The target was an anti-sigma factor antagonist from Streptomycetaceae.

Target sequence: MTQISPSHIDPSSRATLTTARIGSVLVLRLAGELDLASGTILDEASATDASMIVFDLSRLDFCDSTGLNILLRLRLDAERRGIPVHVAAAPRQVARLLEITGAAQIFPMHDSVETAMSTLSGEQG

Starting minibinder: SDDDDEEDKRELRKNLRRHVRNLRREIPELKRYAKKNGDGKKLSELERLKKELDKIPASPDDLDDLFEALKSIFLAVLRIRQKAASDDDEEDED

Predicted complex (target, then binder):
């Protein structure tokens, strides 16, 4: 009998969240299936301060309408704090979902976390 | 490239089956919330969406047709869910 859950303590969730901080950038790596059971997965991250938040979706298997709404709500909360939210490395089927729903117009989309982070460094000279 | 196309179709079919399964769970939950709120218009729309979902075969022949049908249902469910989740209690303005 196992009692250990992923970093987010919700034993019913089929998604996991791994958090990494790279400088002032908060990287939220989502893996698995983001759906109704994932309702609280981003609660701790939504309270975290950062200069930018990047959703790393490279390991995200599936996202339904509940999952997408969870991402949109975090973006709304971050926007209220002046924190831009970007999406990186969305697998083809997830990227397709973001495009057909219009979410790709809300989230700047990137091929990698590194590319997303380059927008903050601003080679403005 | 033909091998990549076959893998894409396999992944798309798997993804669409997951969406059908999840939509079948989401619609009853949304109907429950619409009943509690007395929202007959949402109830009627959700019943229509369930009928459209039920028309989708378990093993569709044409992935493009399946994709378009699911896209329509998904967008409608997402719109209903966003309104229910972001409800400021009673403001239906906009």
């Amino acid at each position: 009998m196992t009692q250990i859950s992923p970093s987010h303590i919700d034993p019913s969730s089929r998604a996991t969240l791994t958090t990494a901080r790279i400088g002032s950038v908060l990287v939220l790596r989502l893996a698995g299936e983001l759906d109704l059971a994932s309702g609280t997965i981003l609660d701790e991250a939504s309270a975290t301060d950062a200069s930018m938040i990047v959703f790393d979706l490279s390991r995200l298997d599936f996202c339904d309408s509940t999952g997408l709404n969870i991402l949109l709500r975090l973006r709304l909360d971050a926007e209220r704090r002046g924190i831009p939210v970007h999406v990186a490395a969305a697998p083809r089927q997830v990227a397709r979902l973001l495009e057909i729903t219009g979410a790709a117009q809300i989230f700047p989309m990137h091929d990698s976390v590194e590319t997303a982070m380059s927008t903050l460094s601003g080679e403005q000279g | 490239s033909d091998d990549d196309d076959e893998e894409d179709k396999r992944e798309l079919r798997k993804n669409l089956r997951r969406h059908v399964r999840n939509l079948r769970r989401e619609i009853p939950e949304l109907k429950r919330y619409a009943k509690k709120n007395g929202d007959g218009k949402k109830l009627s729309e959700l019943e229509r969406l369930k009928k459209e979902l039920d028309k989708i075969p378990a093993s569709p022949d044409d992935l493009d047709d399946l994709f378009e049908a699911l896209k329509s249902i998904f967008l409608a469910v997402l719109r209903i869910r966003q309104k229910a989740a972001s409800d400021d209690d009673e403001e239906d303005e906009d």

All structures and outcomes described here were computed, and none was confirmed by experiment.

## Variant 1

Mutating the binder's Leu75 to Lys, Arg81 to Gln and Asp89 to Gln, all in helix 3, made predicted binding much weaker. Leu75 had rested against the target's Thr101, and Arg81 had hydrogen-bonded to its Ser65 and Thr66. The variant could not be placed reliably, and the starting design was kept.

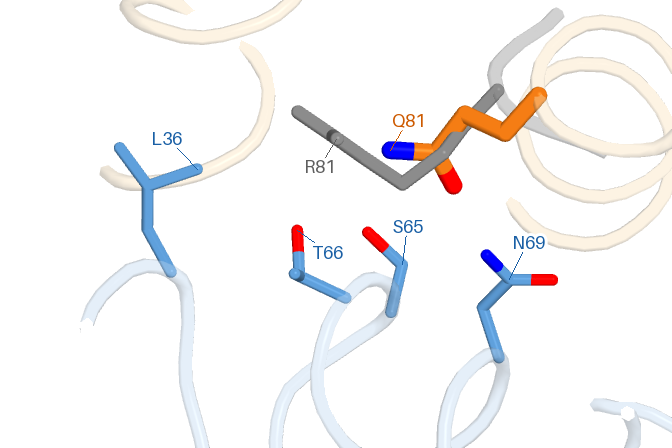
Arg81 to Gln near the target's Ser65, Thr66 and Asn69, with the old side chain gray, the new one orange and target residues blue. In every panel, a dashed line is a polar contact in that particular model; the discussion ignores those that don't recur across predictions.

## Variant 2

Arg81 to Gln and Asp89 to Gln alone were predicted to improve binding, giving a new best design so far. Gln81 retained the hydrogen bonds to the target's Ser65 and Thr66 and added one to Asn69, while position 89 stayed off the interface. The comparison implicated Lys75 in the preceding loss, perhaps because it put a charge at a nonpolar contact.

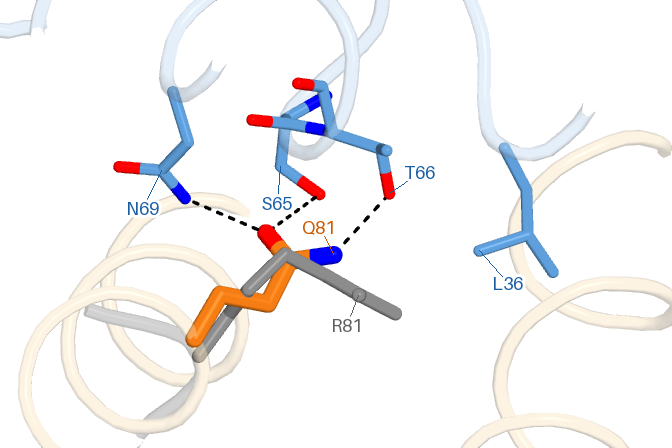
Arg81 to Gln beside the target's Leu36, Ser65, Thr66 and Asn69.

## Variant 3

Leu12 to His, Glu29 to Trp and Leu75 to His produced a large predicted loss. Leu12, in helix 1, had lain against the target's Gln93 and Arg96, and Leu75 against its Thr101; Glu29 had no lasting partner. Polar rings may have substituted poorly for the leucines, but the binding mode was uncertain.

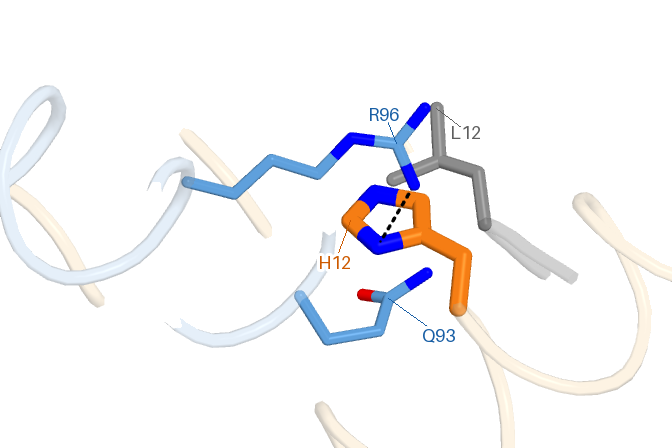
Leu12 to His with the target's Gln93 and Arg96.

## Variant 4

With Asp8 to Glu and Asn22 to Ser in helix 1, predicted binding was essentially unchanged, and neither was retained. Glu8 preserved the salt bridge to the target's Arg92. Ser22 lost contact with the target's Phe62 but still hydrogen-bonded to Asp64, suggesting that chemistry mattered more than length here.

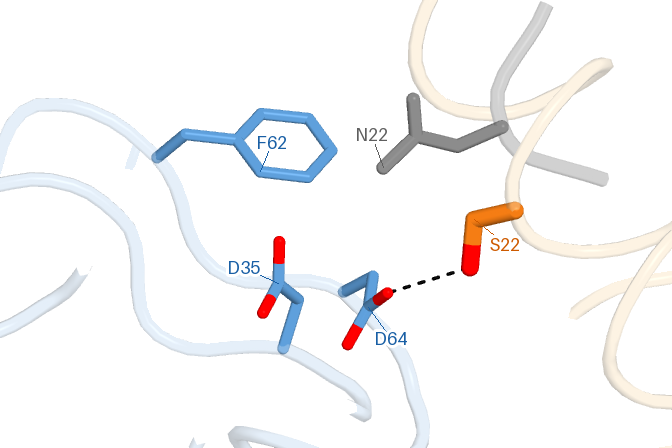
Asn22 to Ser near the target's Asp35, Phe62 and Asp64.

## Variant 5

Asp8 to Gln, Arg18 to Asn and Phe74 to Tyr were predicted to impair binding severely. Neutral amides could not sustain the salt bridges from Asp8 to the target's Arg92 and from Arg18 to its Glu33. Tyr74 also added a hydroxyl to a ring that had met the target's Leu97 and Thr101. No dependable complex emerged to distinguish these explanations.

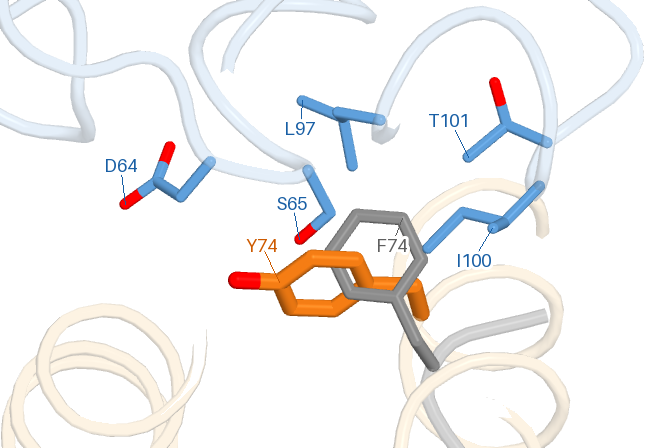
Phe74 to Tyr among the target's Asp64, Ser65, Leu97 and Thr101.

## Variant 6

A large predicted loss followed Leu12 to Tyr, Arg25 to Tyr and Leu78 to Ala. Arg25 had paired with the target's Asp35, and Leu78 had nestled against its Ser65, Leu68 and Thr101. Removing that charge and bulk, or crowding position 12, may explain why the binder found no clear placement.

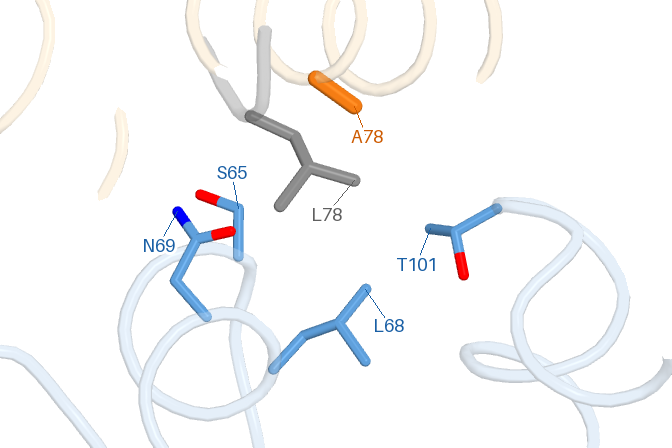
Leu78 to Ala facing the target's Ser65, Leu68 and Thr101.

## Variant 7

The single mutation Gln81 to Met made predicted binding weaker. Methionine still touched the target's Ser65, Thr66 and Asn69 but formed none of glutamine's hydrogen bonds. The binder's Leu78 also traded contact with the target's Ser65 and Thr101 for Asn69. This polar patch apparently suited an amide better than a nonpolar chain of similar size.

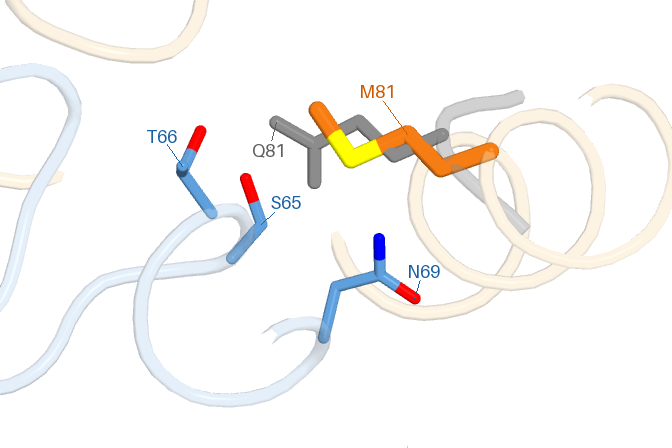
Gln81 to Met beside the target's Ser65, Thr66 and Asn69.

## Variant 8

Predicted binding was far weaker after Asp8 to Tyr and Gln89 to Arg, with no trustworthy arrangement of the chains. Gln89 had made no regular target contact, so losing Asp8's salt bridge to the target's Arg92 was the likelier cause.

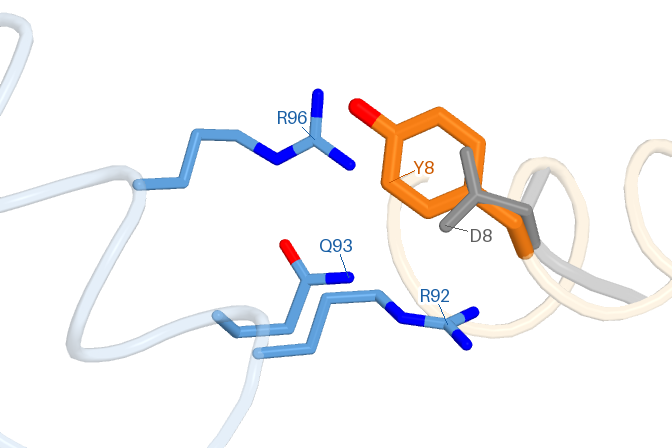
Asp8 to Tyr, overlaid on the earlier pose, near the target's Arg92, Gln93 and Arg96.

## Variant 9

Arg18 to Val, His19 to Lys and Asn22 to Val brought a steep predicted loss. The original residues had all touched the target's Phe62, with Arg18 also pairing with its Glu33 and Asn22 hydrogen-bonding to its Asp64. Valine could supply neither polar interaction and favors helices less, though the unresolved complex left the cause open.

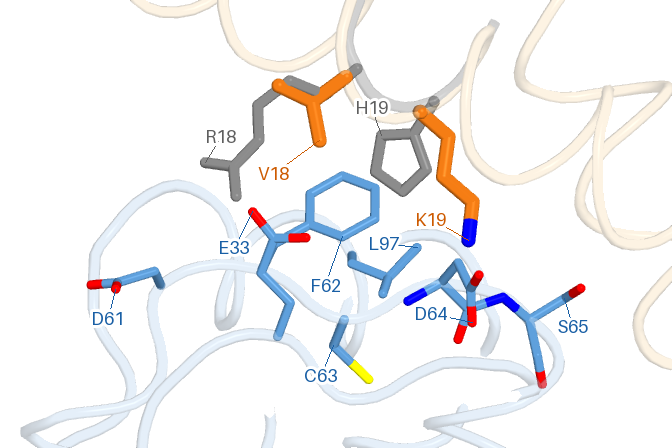
Arg18 to Val and His19 to Lys, overlaid on the earlier pose, near the target's Glu33, Phe62 and Asp64.

## Variant 10

Leu12 to Trp with Phe74 to Tyr was predicted to impair binding greatly. Trp12 only grazed the target's Arg96, and both it and the binder's Asn15 lost contact with the target's Gln93. Tyr74 gained a hydrogen bond to the backbone of the target's Ser65 but no longer reached Thr101. The larger side chains seemed to disturb the fit more than that bond could offset.

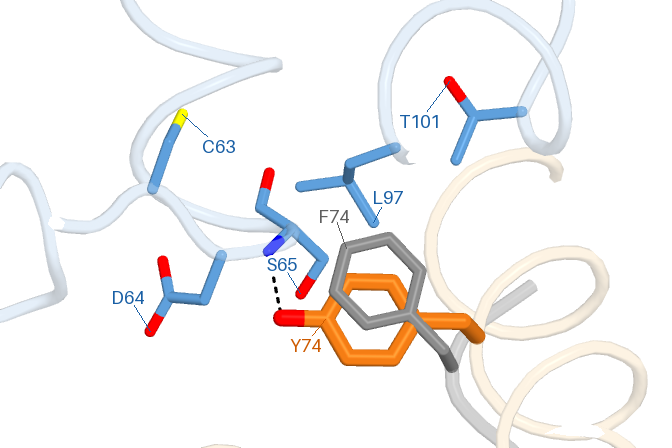
Phe74 to Tyr with the target's Asp64, Ser65, Leu97 and Thr101.

## Variant 11

Asn15 to Ala, Glu26 to Gln and Leu78 to Ala gave much weaker predicted binding. Glu26 had hydrogen-bonded to the target's Thr66 while lying near its like-charged Asp64. Any relief from neutralizing it may have been outweighed by shortening Asn15, which had touched the target's Gln93, and Leu78. The new contacts could not be established.

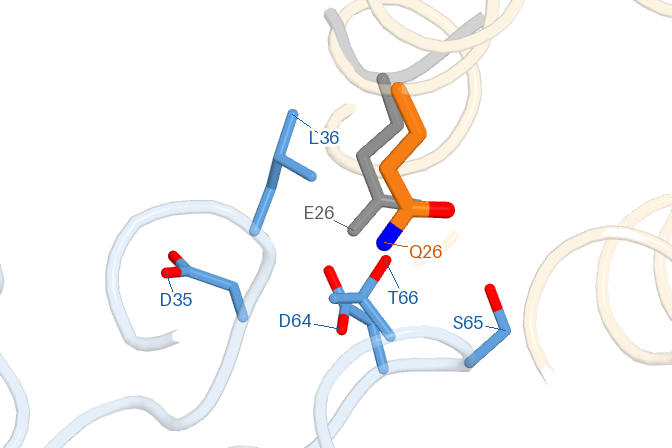
Glu26 to Gln, overlaid on the earlier pose, near the target's Asp35, Asp64 and Thr66.

## Variant 12

The combination of Glu11 to Gln, Lys71 to Ile and Leu78 to Phe caused a large predicted loss. Glu11 had merely brushed the target's Gln93, while Lys71 had leaned on its Ile100. A rigid ring at position 78 may have fitted poorly against the target's Leu68, but no reliable structure supported this.

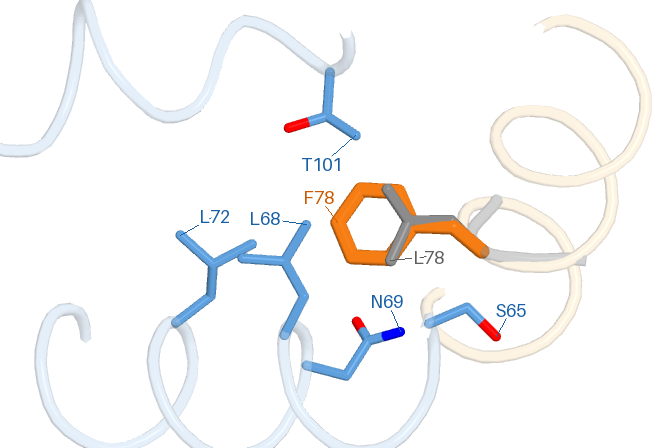
Leu78 to Phe near the target's Ser65, Leu68, Leu72 and Thr101.

## Variant 13

Asp8 to Asn, Glu26 to Phe and Gln81 to Glu sharply weakened predicted binding and left the orientation uncertain. They removed the charge facing the target's Arg92, the hydrogen-bond acceptor facing its Thr66, and the donor capacity at position 81. Any of these could have contributed.

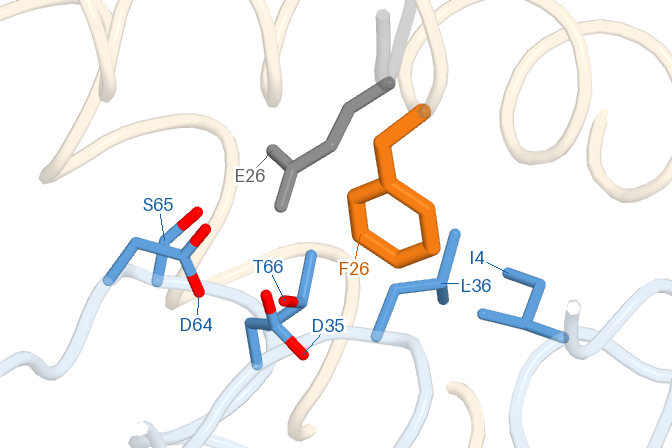
Glu26 to Phe near the target's Asp35, Leu36, Asp64 and Thr66.

## Variant 14

Arg10 to Ala, Phe74 to Leu and Ala85 to Arg yielded a predicted gain and became the best design so far. Position 10 remained off the interface. Leu74 gave up the ring's contacts, and its backbone hydrogen-bonded to the target's Ser65. Arg85 reached the target's Arg73 despite their like charges.

The binder's Asn22 gained a hydrogen bond to the target's Asp35, and Glu26 gained one to the target's Leu36 backbone while approaching the like-charged Asp35. Gln81 lost its bonds to the target's Ser65 and Thr66. The smaller Leu74 may have let the binder settle differently, although no mutation was isolated.

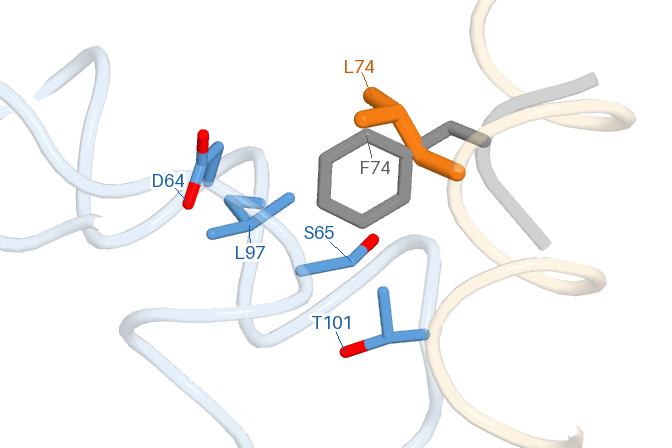
Phe74 to Leu among the target's Asp64, Ser65, Leu97 and Thr101.

## Variant 15

Predicted binding fell steeply with His19 to Trp, Leu74 to His and Gln81 to Ser, and no convincing complex formed. Tryptophan may have crowded the target's Phe62 and Asp64, and histidine returned a ring to position 74. Serine was probably too short to replace Gln81 against the target's Thr66 and Asn69.

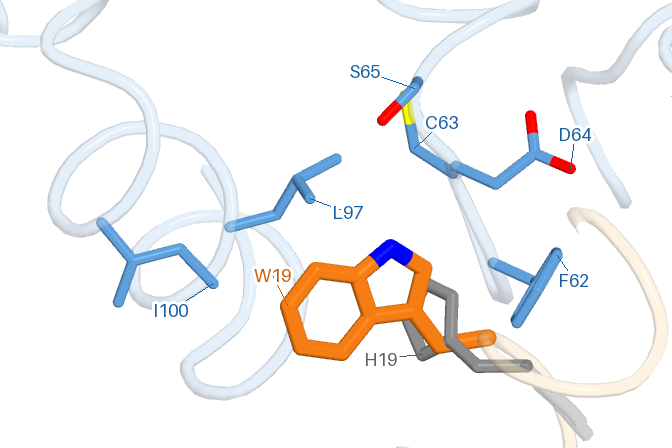
His19 to Trp, overlaid on the earlier pose, near the target's Phe62, Cys63 and Asp64.

## Variant 16

Asp8 to Val, Glu26 to Ala and Leu30 to Ile were predicted to impair binding markedly. The new side chains could neither pair with the target's Arg92 nor hydrogen-bond to its Thr66 and Leu36 backbone. Ile30 also reshaped a nonpolar contact with that leucine. Their separate effects were unclear, as was the binder's placement.

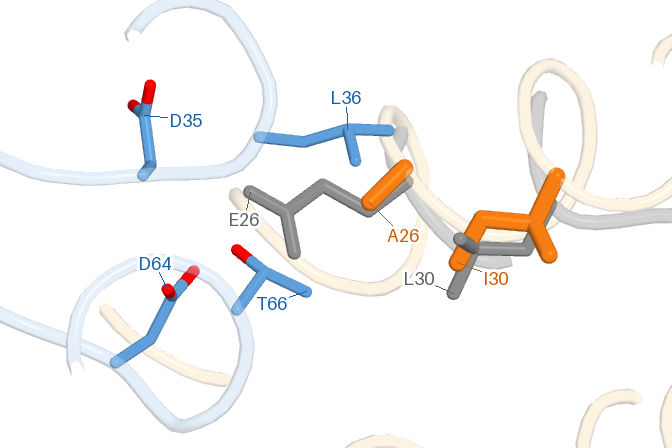
Glu26 to Ala and Leu30 to Ile near the target's Asp35, Leu36, Asp64 and Thr66.

## Variant 17

Glu6 to Pro made predicted binding stronger and was retained. Neither residue had a persistent target contact, so contacts did not explain the gain. Proline may have steadied the start of helix 1.

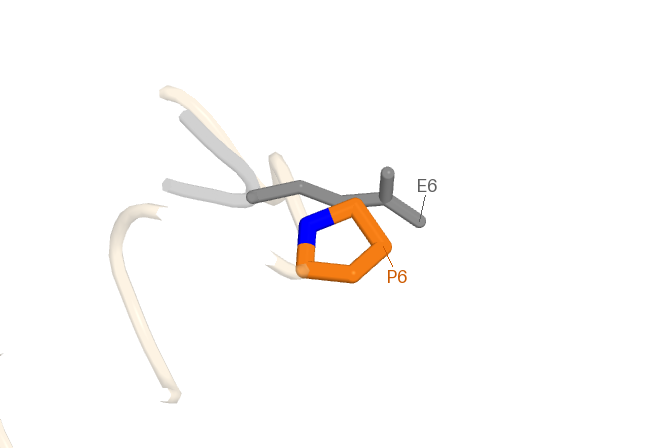
Glu6 to Pro, with no target residue close enough to be drawn.

## The resulting design

Variant 17 was best overall, with a confidently modelled interface and much stronger predicted binding than the start. It carried Glu6 to Pro, Arg10 to Ala, Phe74 to Leu, Arg81 to Gln, Ala85 to Arg and Asp89 to Gln.

Final sequence: SDDDDPEDKAELRKNLRRHVRNLRREIPELKRYAKKNGDGKKLSELERLKKELDKIPASPDDLDDLFEALKSILLAVLRIQQKARSDDQEEDED

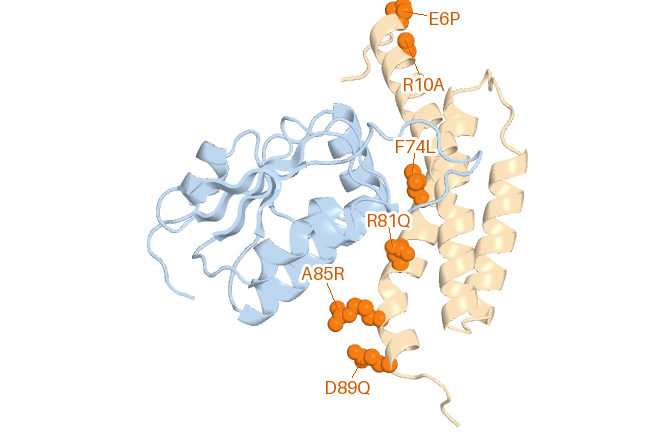
The final complex, with the target pale blue, the binder pale orange and side chains differing from the start as orange spheres.

Along binder helix 1, the predictions favored complementary charges: an acid at position 8 for the target's Arg92, and arginines at 18 and 25 for its Glu33 and Asp35. They also favored His19 against the target's Phe62, a small hydrogen-bonding residue at 22 for its Asp64, and Glu26 for its Thr66 and Leu36 backbone. Binder leucines at 12 and 30 met the target's Arg96 and Leu36, respectively.

Along helix 3, the favored design set Phe67 and Lys71 against the target's Ile100, Leu74 beside its Ser65, and Leu75 and Leu78 over the patch formed by its Leu68, Leu72 and Thr101. Gln81 faced the target's Thr66 and Asn69.

The clearest changes to avoid were lysine at binder position 75 and methionine at 81. The predictions also disfavored neutralizing the salt bridges, placing polar rings at 12 or 74, and shrinking or enlarging Leu78, although these were tested only alongside other mutations.